# Side chain by side chain: a minibinder for an ANTAR domain-containing protein

The target was an ANTAR domain-containing protein from Actinomycetospora, possibly just one domain of it.

Target sequence: MSDTAAGQVLPPHAITSATGILMERYDCTEDDATEVLIDWSLRTGVGLTDVVAWLIKDARSVPAGS

Starting binder: SEIERLEREILRVKDRLMRKMVRTFIRLKRAKEAAERGGENAEEIRELDELLSRIPILYTALSFALDDIENVPAEEIEEILEEAIAVINA

The predicted pose of the binder on its target:
């Protein structure tokens, strides 16, 4: 059934949001951000959607300045 | 109080280190691409590729360890930090 056989599908809105956040936070190009997500996924064996979600969550956990 | 101050300092160190690890990952990717175009030594490409594989592992390990710092042995955190700093400075 589709719930167990789904391959890695790149949801467009999540990737666009992730690349935008990565570009702003790390001052890199969209190509760099995309390559980071893909290469990170390949090297760790973690699914691309999980990598995206995790890096966005980590980027947003920066404490308020004080 | 002192505990809250220490927690904020740990988060600031975490944030700076994590940012540097991602920037280093990007820098090493660019260096590997340049080495491939320039006909660079295969040994250098292999060394860069090894560092590129270590960064995501260290990033993940550090993130989990710092999120659960009270339950992770200090020596384990120290090892992860030392390795992360070594990779950033490579």
């Amino acid at each position: 059934m589709s719930d167990t056989a789904a391959g890695q599908v790149l949801p467009p809105h999540a990737i666009t949001s992730a690349t935008g956040i990565l570009m702003e936070r790390y001052d890199c190009t969209e190509d760099d951000a995309t390559e980071v997500l893909i290469d990170w996924s390949l090297r760790t064996g973690v699914g691309l959607t999980d990598v995206v979600a995790w890096l966005i969550k980590d980027a947003r956990s920066v404490p308020a300045g004080s | 109080s002192e505990i809250e101050r220490l927690e904020r300092e740990i988060l600031r160190v975490k944030d700076r280190l994590m940012r540097k690890m991602v920037r280093t990952f990007i820098r090493l990717k660019r260096a590997k691409e340049a080495a491939e175009r320039g006909g660079e030594n295969a040994e250098e490409i292999r060394e860069l590729d090894e560092l590129l594989s270590r960064i995501p592992i260290l990033y993940t390990a550090l993130s989990f360890a710092l999120d659960d710092i009270e339950n992770v042995p200090a020596e384990e955190i120290e090892e992860i930090l030392e390795e992360a700093i070594a990779v950033i400075n490579a």

Every structure and every effect on binding described here was predicted by computer rather than measured.

## 1. Aspartate 49 to asparagine, serine 53 to aspartate

When aspartate 49 went to asparagine and serine 53 to aspartate, what we saw was much tighter predicted binding. Both positions lay on the binder's second helix, facing target Arg43. Asn49 kept a backbone hydrogen bond to that arginine and traded a salt bridge for a hydrogen bond, while position 53 went from hydrogen bond to salt bridge.

The negative charge had moved about one helical turn, perhaps to a better spot for meeting the arginine. The binder also shifted, bringing its Leu11 against target Asp58 and Ser61. Both mutations were carried forward in the new incumbent.

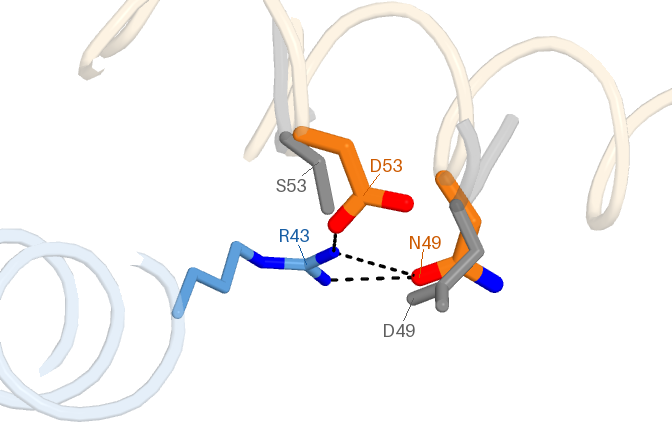
Aspartate 49 to asparagine and serine 53 to aspartate beside target Arg43, with old side chains gray, new ones orange and target residues blue. The close-ups each come from a single predicted structure, whose polar contacts are dashed; only those that persist from model to model count as bonds in the text.

## 2. Isoleucine 26 to tyrosine, asparagine 49 to glutamine

On this prediction, changing isoleucine 26 to tyrosine and asparagine 49 to glutamine made binding much weaker. On the first helix, Ile26 had rested against target Asp32, whereas the tyrosine met Cys28. Gln49, a carbon longer than asparagine, lost its hold on target Arg43. Either the ring's bulk or the lost hydrogen bonding could have been responsible.

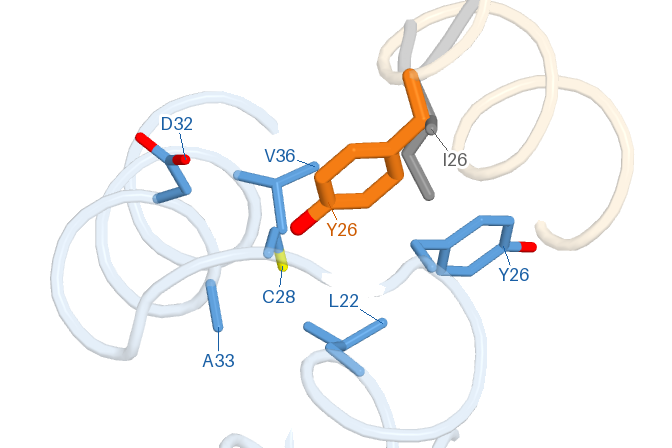
Isoleucine 26 to tyrosine near target Cys28, Asp32 and Val36, with the old binder laid onto the new pose.

## 3. Leucine 11 to arginine, methionine 18 to phenylalanine

Once the binder acquired leucine 11 to arginine and methionine 18 to phenylalanine, both on the first helix, the modelled complex was far less stable. Leu11 had packed against target Asp58 and Ser61, but arginine only grazed Ser61. Phe18 kept methionine's partners, target Leu22, Tyr26 and Trp40, although a rigid ring may have fitted among them less easily. Binder Arg19 also lost its hydrogen bond to the backbone of target Arg25.

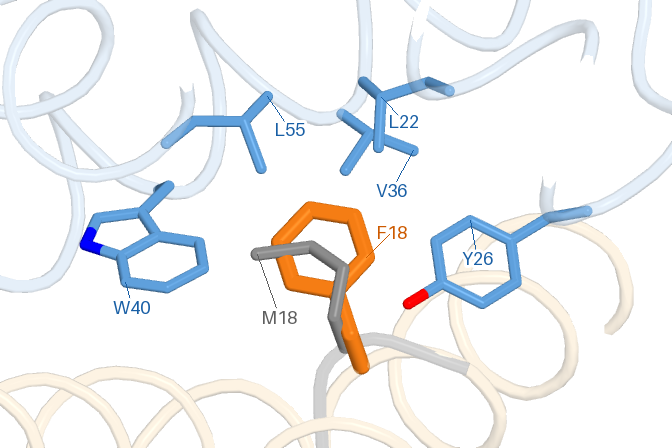
Methionine 18 to phenylalanine among target Leu22, Tyr26, Val36, Trp40 and Leu55.

## 4. Proline 56 to alanine, valine 87 to alanine

The prediction for proline 56 to alanine with valine 87 to alanine placed this mutant above the incumbent. Pro56 had leaned on target Trp40 and Thr44, and Ala56 lay against Arg43 instead. Binder Val22 gained contact with target Val36.

Proline lacks the backbone hydrogen that helices use for bonding, so alanine plausibly relaxed the second helix. Position 87, on the third helix, made no lasting target contact in either form, but an indirect contribution could not be excluded. Both alanines joined Asn49 and Asp53 in the incumbent.

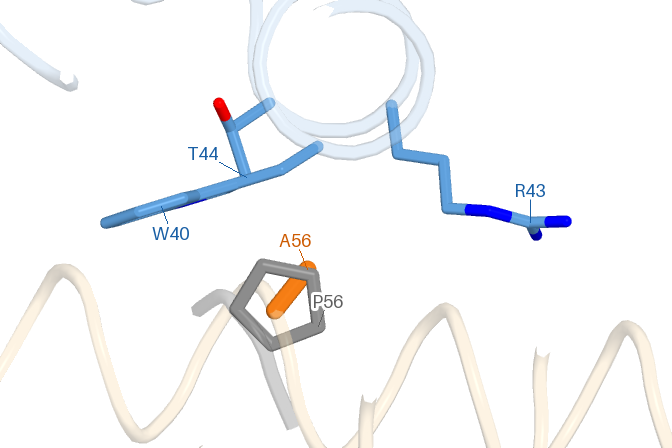
Proline 56 to alanine beside target Trp40, Arg43 and Thr44.

## 5. Serine 63 to methionine, aspartate 67 to arginine

Introducing serine 63 to methionine and aspartate 67 to arginine brought a steep decline in predicted binding. In the incumbent's second helix, Ser63 touched target Trp54, while Asp67 hydrogen-bonded to that tryptophan and formed a salt bridge with target Lys57. The mutant could not be placed reliably, so its contacts were unknown. Crowding at Trp54 and repulsion from Lys57 were only reasonable guesses.

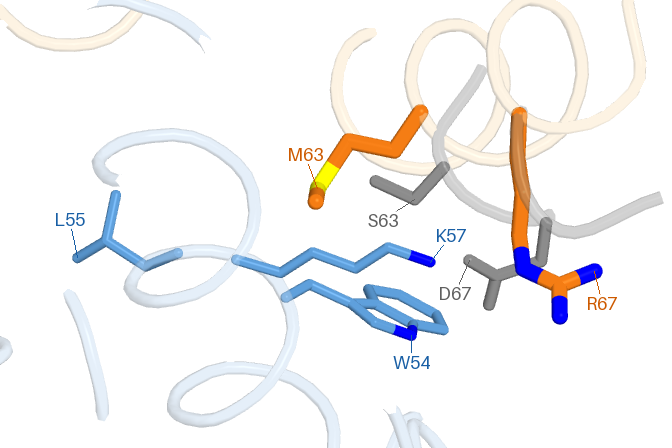
Serine 63 to methionine and aspartate 67 to arginine, with target Trp54, Leu55 and Lys57.

## 6. Phenylalanine 25 to valine, alanine 56 to leucine

With phenylalanine 25 changed to valine and alanine 56 to leucine, we saw looser predicted binding. Val25, on the first helix, still reached target Glu35, Val36 and Asp39, and Leu56 touched target Trp40 as well as Arg43. However, binder Thr60 lost its hydrogen bond to Trp40. Valine may have covered too little surface, or leucine may have wedged the neighbouring contacts apart.

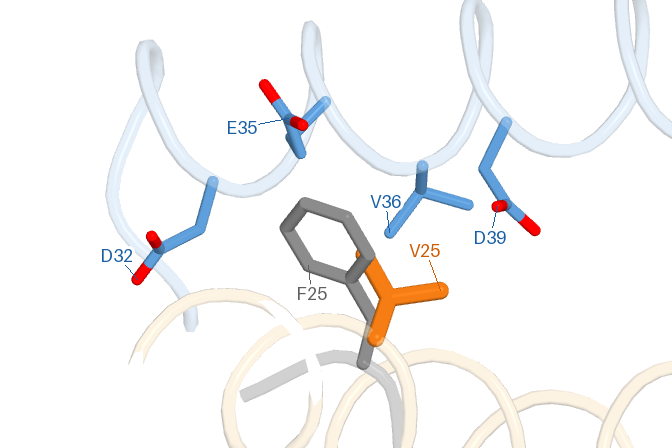
Phenylalanine 25 to valine near target Asp32, Glu35, Val36 and Asp39.

## 7. Phenylalanine 25 to leucine, aspartate 53 to glutamine

As computed, phenylalanine 25 to leucine and aspartate 53 to glutamine made binding little different. Leucine retained the ring's contacts with target Glu35, Val36 and Asp39. Gln53 replaced the salt bridge to target Arg43 with hydrogen bonds to its side chain and backbone. Apparently neither an aromatic ring at 25 nor a charge at 53 was essential. The incumbent stayed.

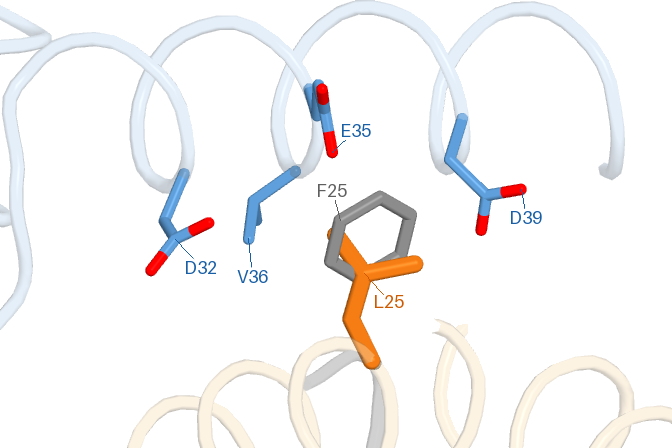
Phenylalanine 25 to leucine near target Asp32, Glu35, Val36 and Asp39.

## 8. Aspartate 15 to valine, leucine 66 to phenylalanine

After the binder took on aspartate 15 to valine and leucine 66 to phenylalanine, the predicted complex was much less stable. Asp15, on the first helix, had packed against target Tyr26 and hydrogen-bonded to it. Valine, whose side chain cannot make that bond, touched target Val62 instead.

On the second helix, Leu66 had only brushed target Asp58, while Phe66 lay across Lys57, Asp58 and Ser61. The binder shifted and its Lys14 lost the salt bridge to Asp58, so the extra packing seemed poor compensation for the polar contacts.

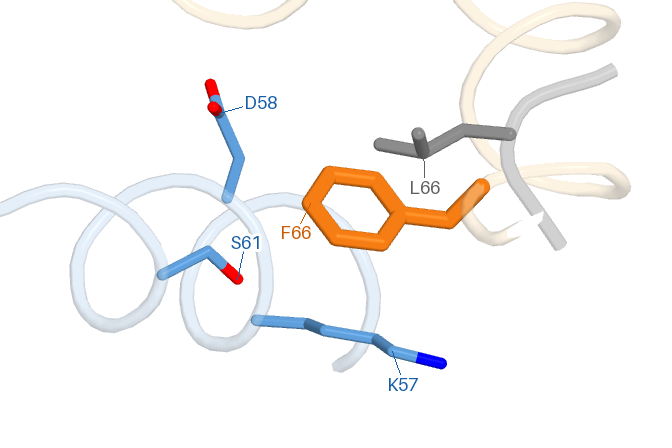
Leucine 66 to phenylalanine beside target Lys57, Asp58 and Ser61.

## 9. Lysine 14 to arginine, methionine 18 to leucine

Modelling put lysine 14 to arginine with methionine 18 to leucine far below the incumbent. Arg14 preserved the salt bridge to target Asp58 and added packing there. Leu18 kept target Leu22 and Tyr26 but exchanged Trp40 for Leu55, and farther along the helix binder Val22 and Ile26 lost contacts. Branched leucine may have been a poor stand-in for flexible methionine, though its effect was not isolated.

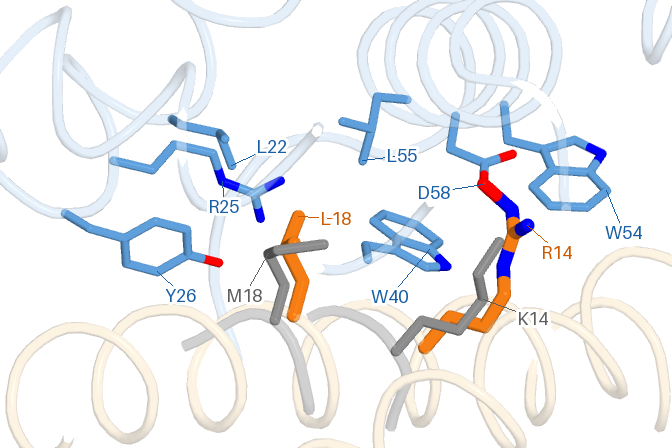
Lysine 14 to arginine and methionine 18 to leucine, with target Leu22, Tyr26, Trp40, Leu55 and Asp58.

## 10. Leucine 11 to threonine, asparagine 49 to aspartate

Introducing leucine 11 to threonine and asparagine 49 to aspartate gave no real shift in predicted binding. Leu11 had touched target Asp58, Ser61 and Val62, and threonine kept only Val62. Asp49 recovered its original salt bridge with target Arg43. This hinted that removing the charge at 49 had not driven the first mutant's gain, although the two mutations here could have offset each other. Neither was kept.

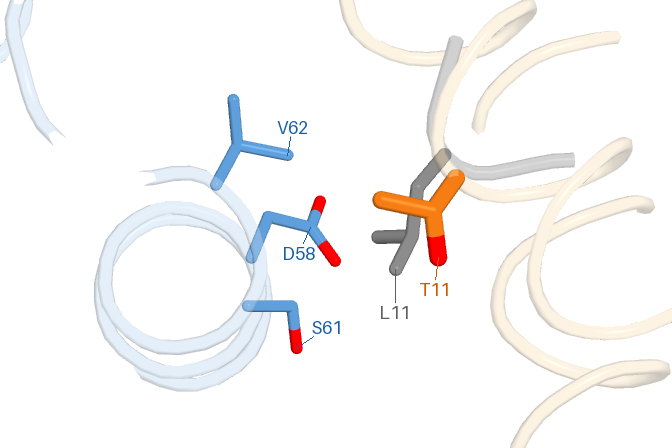
Leucine 11 to threonine beside target Asp58, Ser61 and Val62.

## 11. Leucine 11 to serine, serine 63 to isoleucine

When leucine 11 went to serine and serine 63 to isoleucine, we saw much looser modelled binding. Little Ser11 had no persistent target contact, while Ile63 stayed against target Trp54. The binder moved, separating its Asp15 from target Tyr26 and its Met18 from target Leu22. Too little bulk at 11, too much at 63, or both may have unseated it.

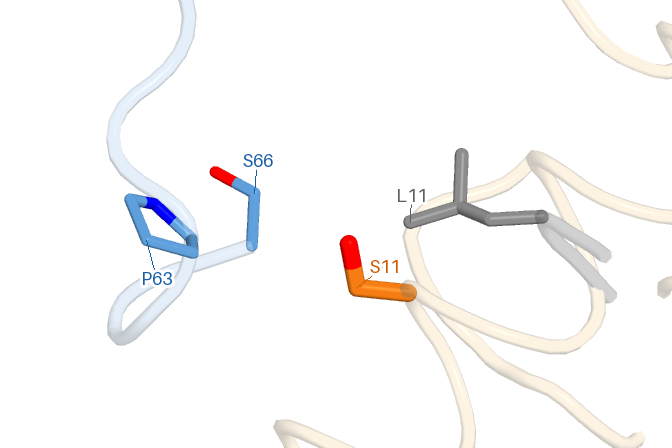
Leucine 11 to serine with target Pro63 and Ser66, the old binder laid onto the new pose.

## 12. Methionine 18 to phenylalanine, asparagine 49 to glutamate

By this prediction, methionine 18 to phenylalanine and asparagine 49 to glutamate made binding far weaker. Phe18 left target Tyr26 and reached Trp54 and Leu55. Glu49 formed a salt bridge with target Arg43 but lost the backbone hydrogen bond. In the altered pose, binder Lys14 no longer paired with target Asp58, and binder Asp15 sat near that like charge. Both mutants carrying Phe18 had fared badly, casting suspicion on the ring.

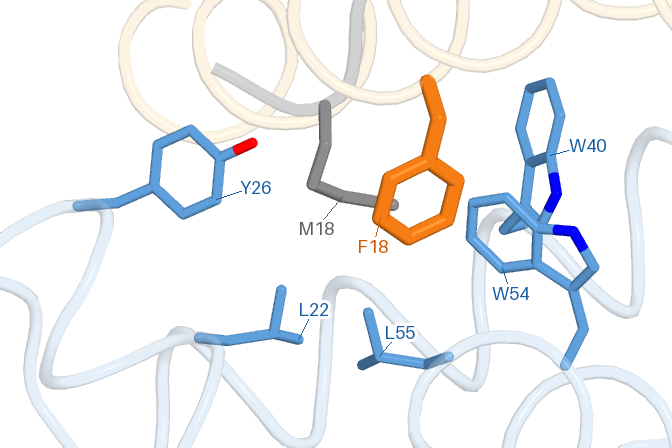
Methionine 18 to phenylalanine among target Leu22, Tyr26, Trp40, Trp54 and Leu55.

## 13. Isoleucine 57 to valine, tyrosine 59 to phenylalanine

Given isoleucine 57 to valine and tyrosine 59 to phenylalanine on the second helix, the computed complex was about as stable as before. Either residue at 57 merely skimmed target Thr44. Phe59 lacked tyrosine's hydroxyl and its hydrogen bond to target Asp58, yet still rested on target Trp40, suggesting that the ring mattered more. The incumbent was retained.

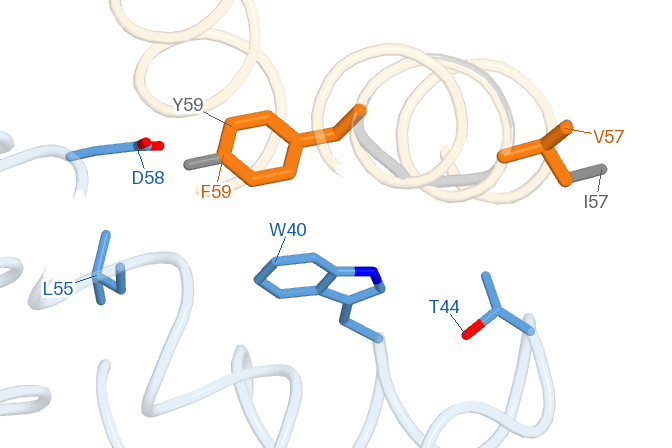
Isoleucine 57 to valine and tyrosine 59 to phenylalanine, with target Trp40, Thr44, Leu55 and Asp58.

## 14. Leucine 11 to isoleucine, isoleucine 57 to asparagine

The calculation placed leucine 11 to isoleucine with isoleucine 57 to asparagine roughly level with the incumbent. Ile11 held target Ser61 but let go of Asp58 and Val62, while binder Lys14 gained packing against Asp58. Asn57 hardly met target Thr44, which probably explained why a polar residue was tolerated there. Neither mutation was carried forward.

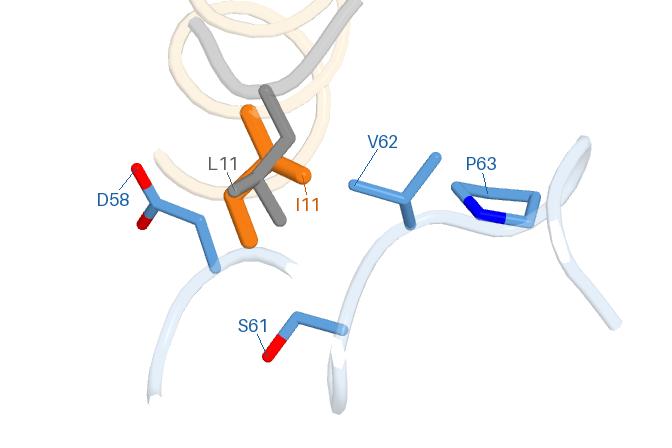
Leucine 11 to isoleucine near target Asp58, Ser61, Val62 and Pro63.

## 15. Isoleucine 26 to tyrosine, tyrosine 59 to methionine

Introducing isoleucine 26 to tyrosine and tyrosine 59 to methionine produced a large drop in expected binding. The new tyrosine added packing on target Cys28 and Val36 and a hydrogen bond to Asp32. Met59 still touched target Trp40, but without a ring or the bond to Asp58. As in the second mutant, binder Asp15 lost its packing against target Tyr26, so local gains may have come at a cost elsewhere along the helix.

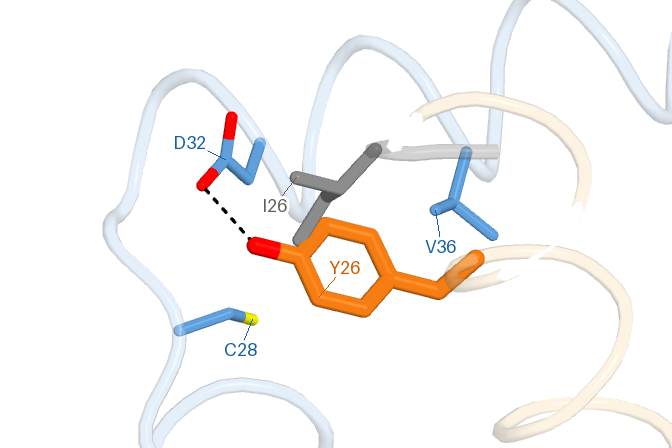
Isoleucine 26 to tyrosine near target Cys28, Asp32 and Val36, with the old binder laid onto the new pose.

## 16. Threonine 60 to lysine, phenylalanine 64 to histidine

With threonine 60 changed to lysine and phenylalanine 64 to histidine, we saw far looser predicted binding. Both second-helix positions still touched target Trp54. Lys60 gave up threonine's hydrogen bond to target Trp40, bonding to the backbone of Thr44 and reaching Val46. Binder Asp67 lost its hydrogen bond to Trp54. A long charged chain and a more polar ring may have suited these tryptophans poorly.

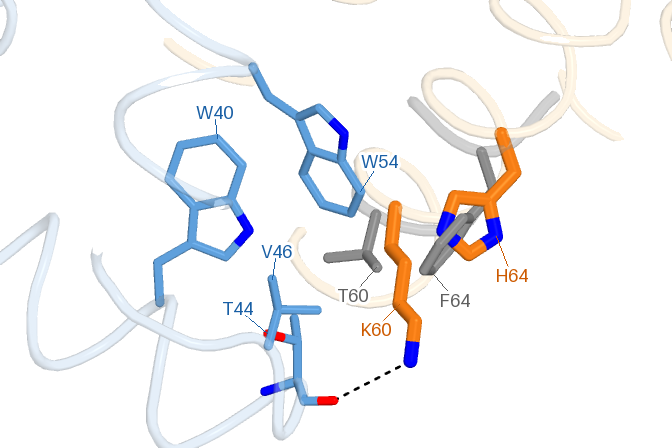
Threonine 60 to lysine and phenylalanine 64 to histidine, with target Trp40, Thr44, Val46 and Trp54.

## 17. Aspartate 15 to tyrosine, serine 63 to aspartate

On this prediction, aspartate 15 to tyrosine and serine 63 to aspartate made binding much weaker. Tyr15 kept the packing against target Tyr26 but not the hydrogen bond, and binder Arg19 lost its bond to the backbone of target Arg25. Asp63 remained on target Trp54 while bringing a negative charge close to Asp58. Lost hydrogen bonds and repulsion were both plausible causes.

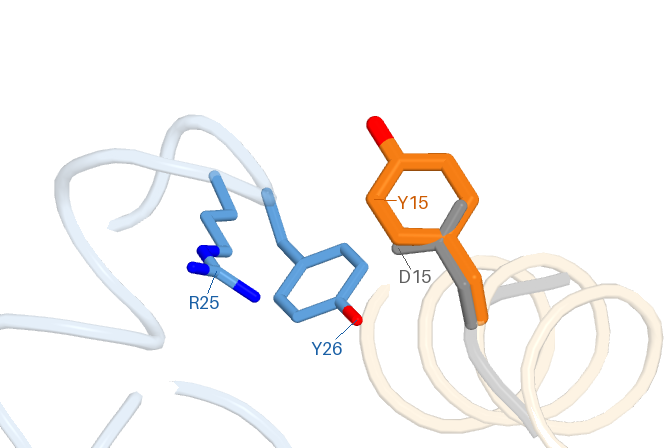
Aspartate 15 to tyrosine beside target Arg25 and Tyr26.

## What this target wants from a binder

The best design was the fourth mutant, combining aspartate 49 to asparagine, serine 53 to aspartate, proline 56 to alanine and valine 87 to alanine. It was predicted to bind far better than the start, with a confidently modelled interface.

Final binder: SEIERLEREILRVKDRLMRKMVRTFIRLKRAKEAAERGGENAEEIRELNELLDRIAILYTALSFALDDIENVPAEEIEEILEEAIAAINA

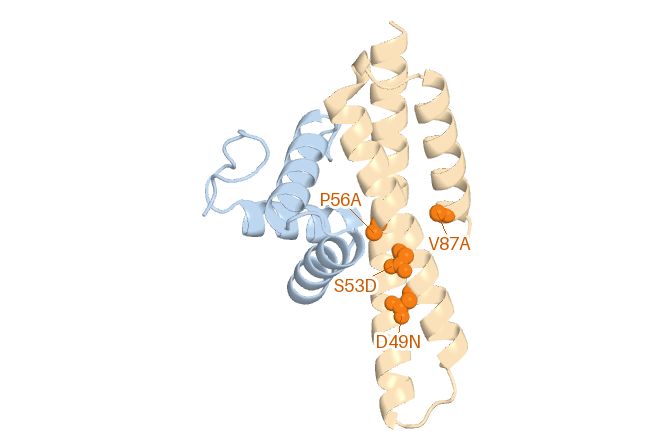
The whole final complex, with the target pale blue, the binder pale orange and side chains that differ from the start as orange spheres.

Because mutations came in pairs, preferences at single positions remained inferences. On the binder's first helix, the predictions favored flexible Met18 among target Leu22, Tyr26 and Trp40, Asp15 hydrogen-bonded to target Tyr26, and Lys14 paired with target Asp58. Leucine, isoleucine or threonine served at 11, and phenylalanine or leucine at 25.

On the second helix, they favored surrounding target Arg43 with asparagine or aspartate at 49, aspartate or glutamine at 53, and a small alanine at 56. Target Trp40 and Trp54 were best met by rings at 59 and 64 and compact Thr60 and Ser63, with binder Asp67 also reaching target Lys57. Binder position 57 was forgiving.

The predictions disfavored mutants that replaced Met18 or Asp15, put tyrosine at 26 or arginine or serine at 11, lengthened the side chain at 49 or 63, or placed a positive charge at 60 or 67. New contacts were no guarantee of stronger predicted binding when established ones slipped elsewhere.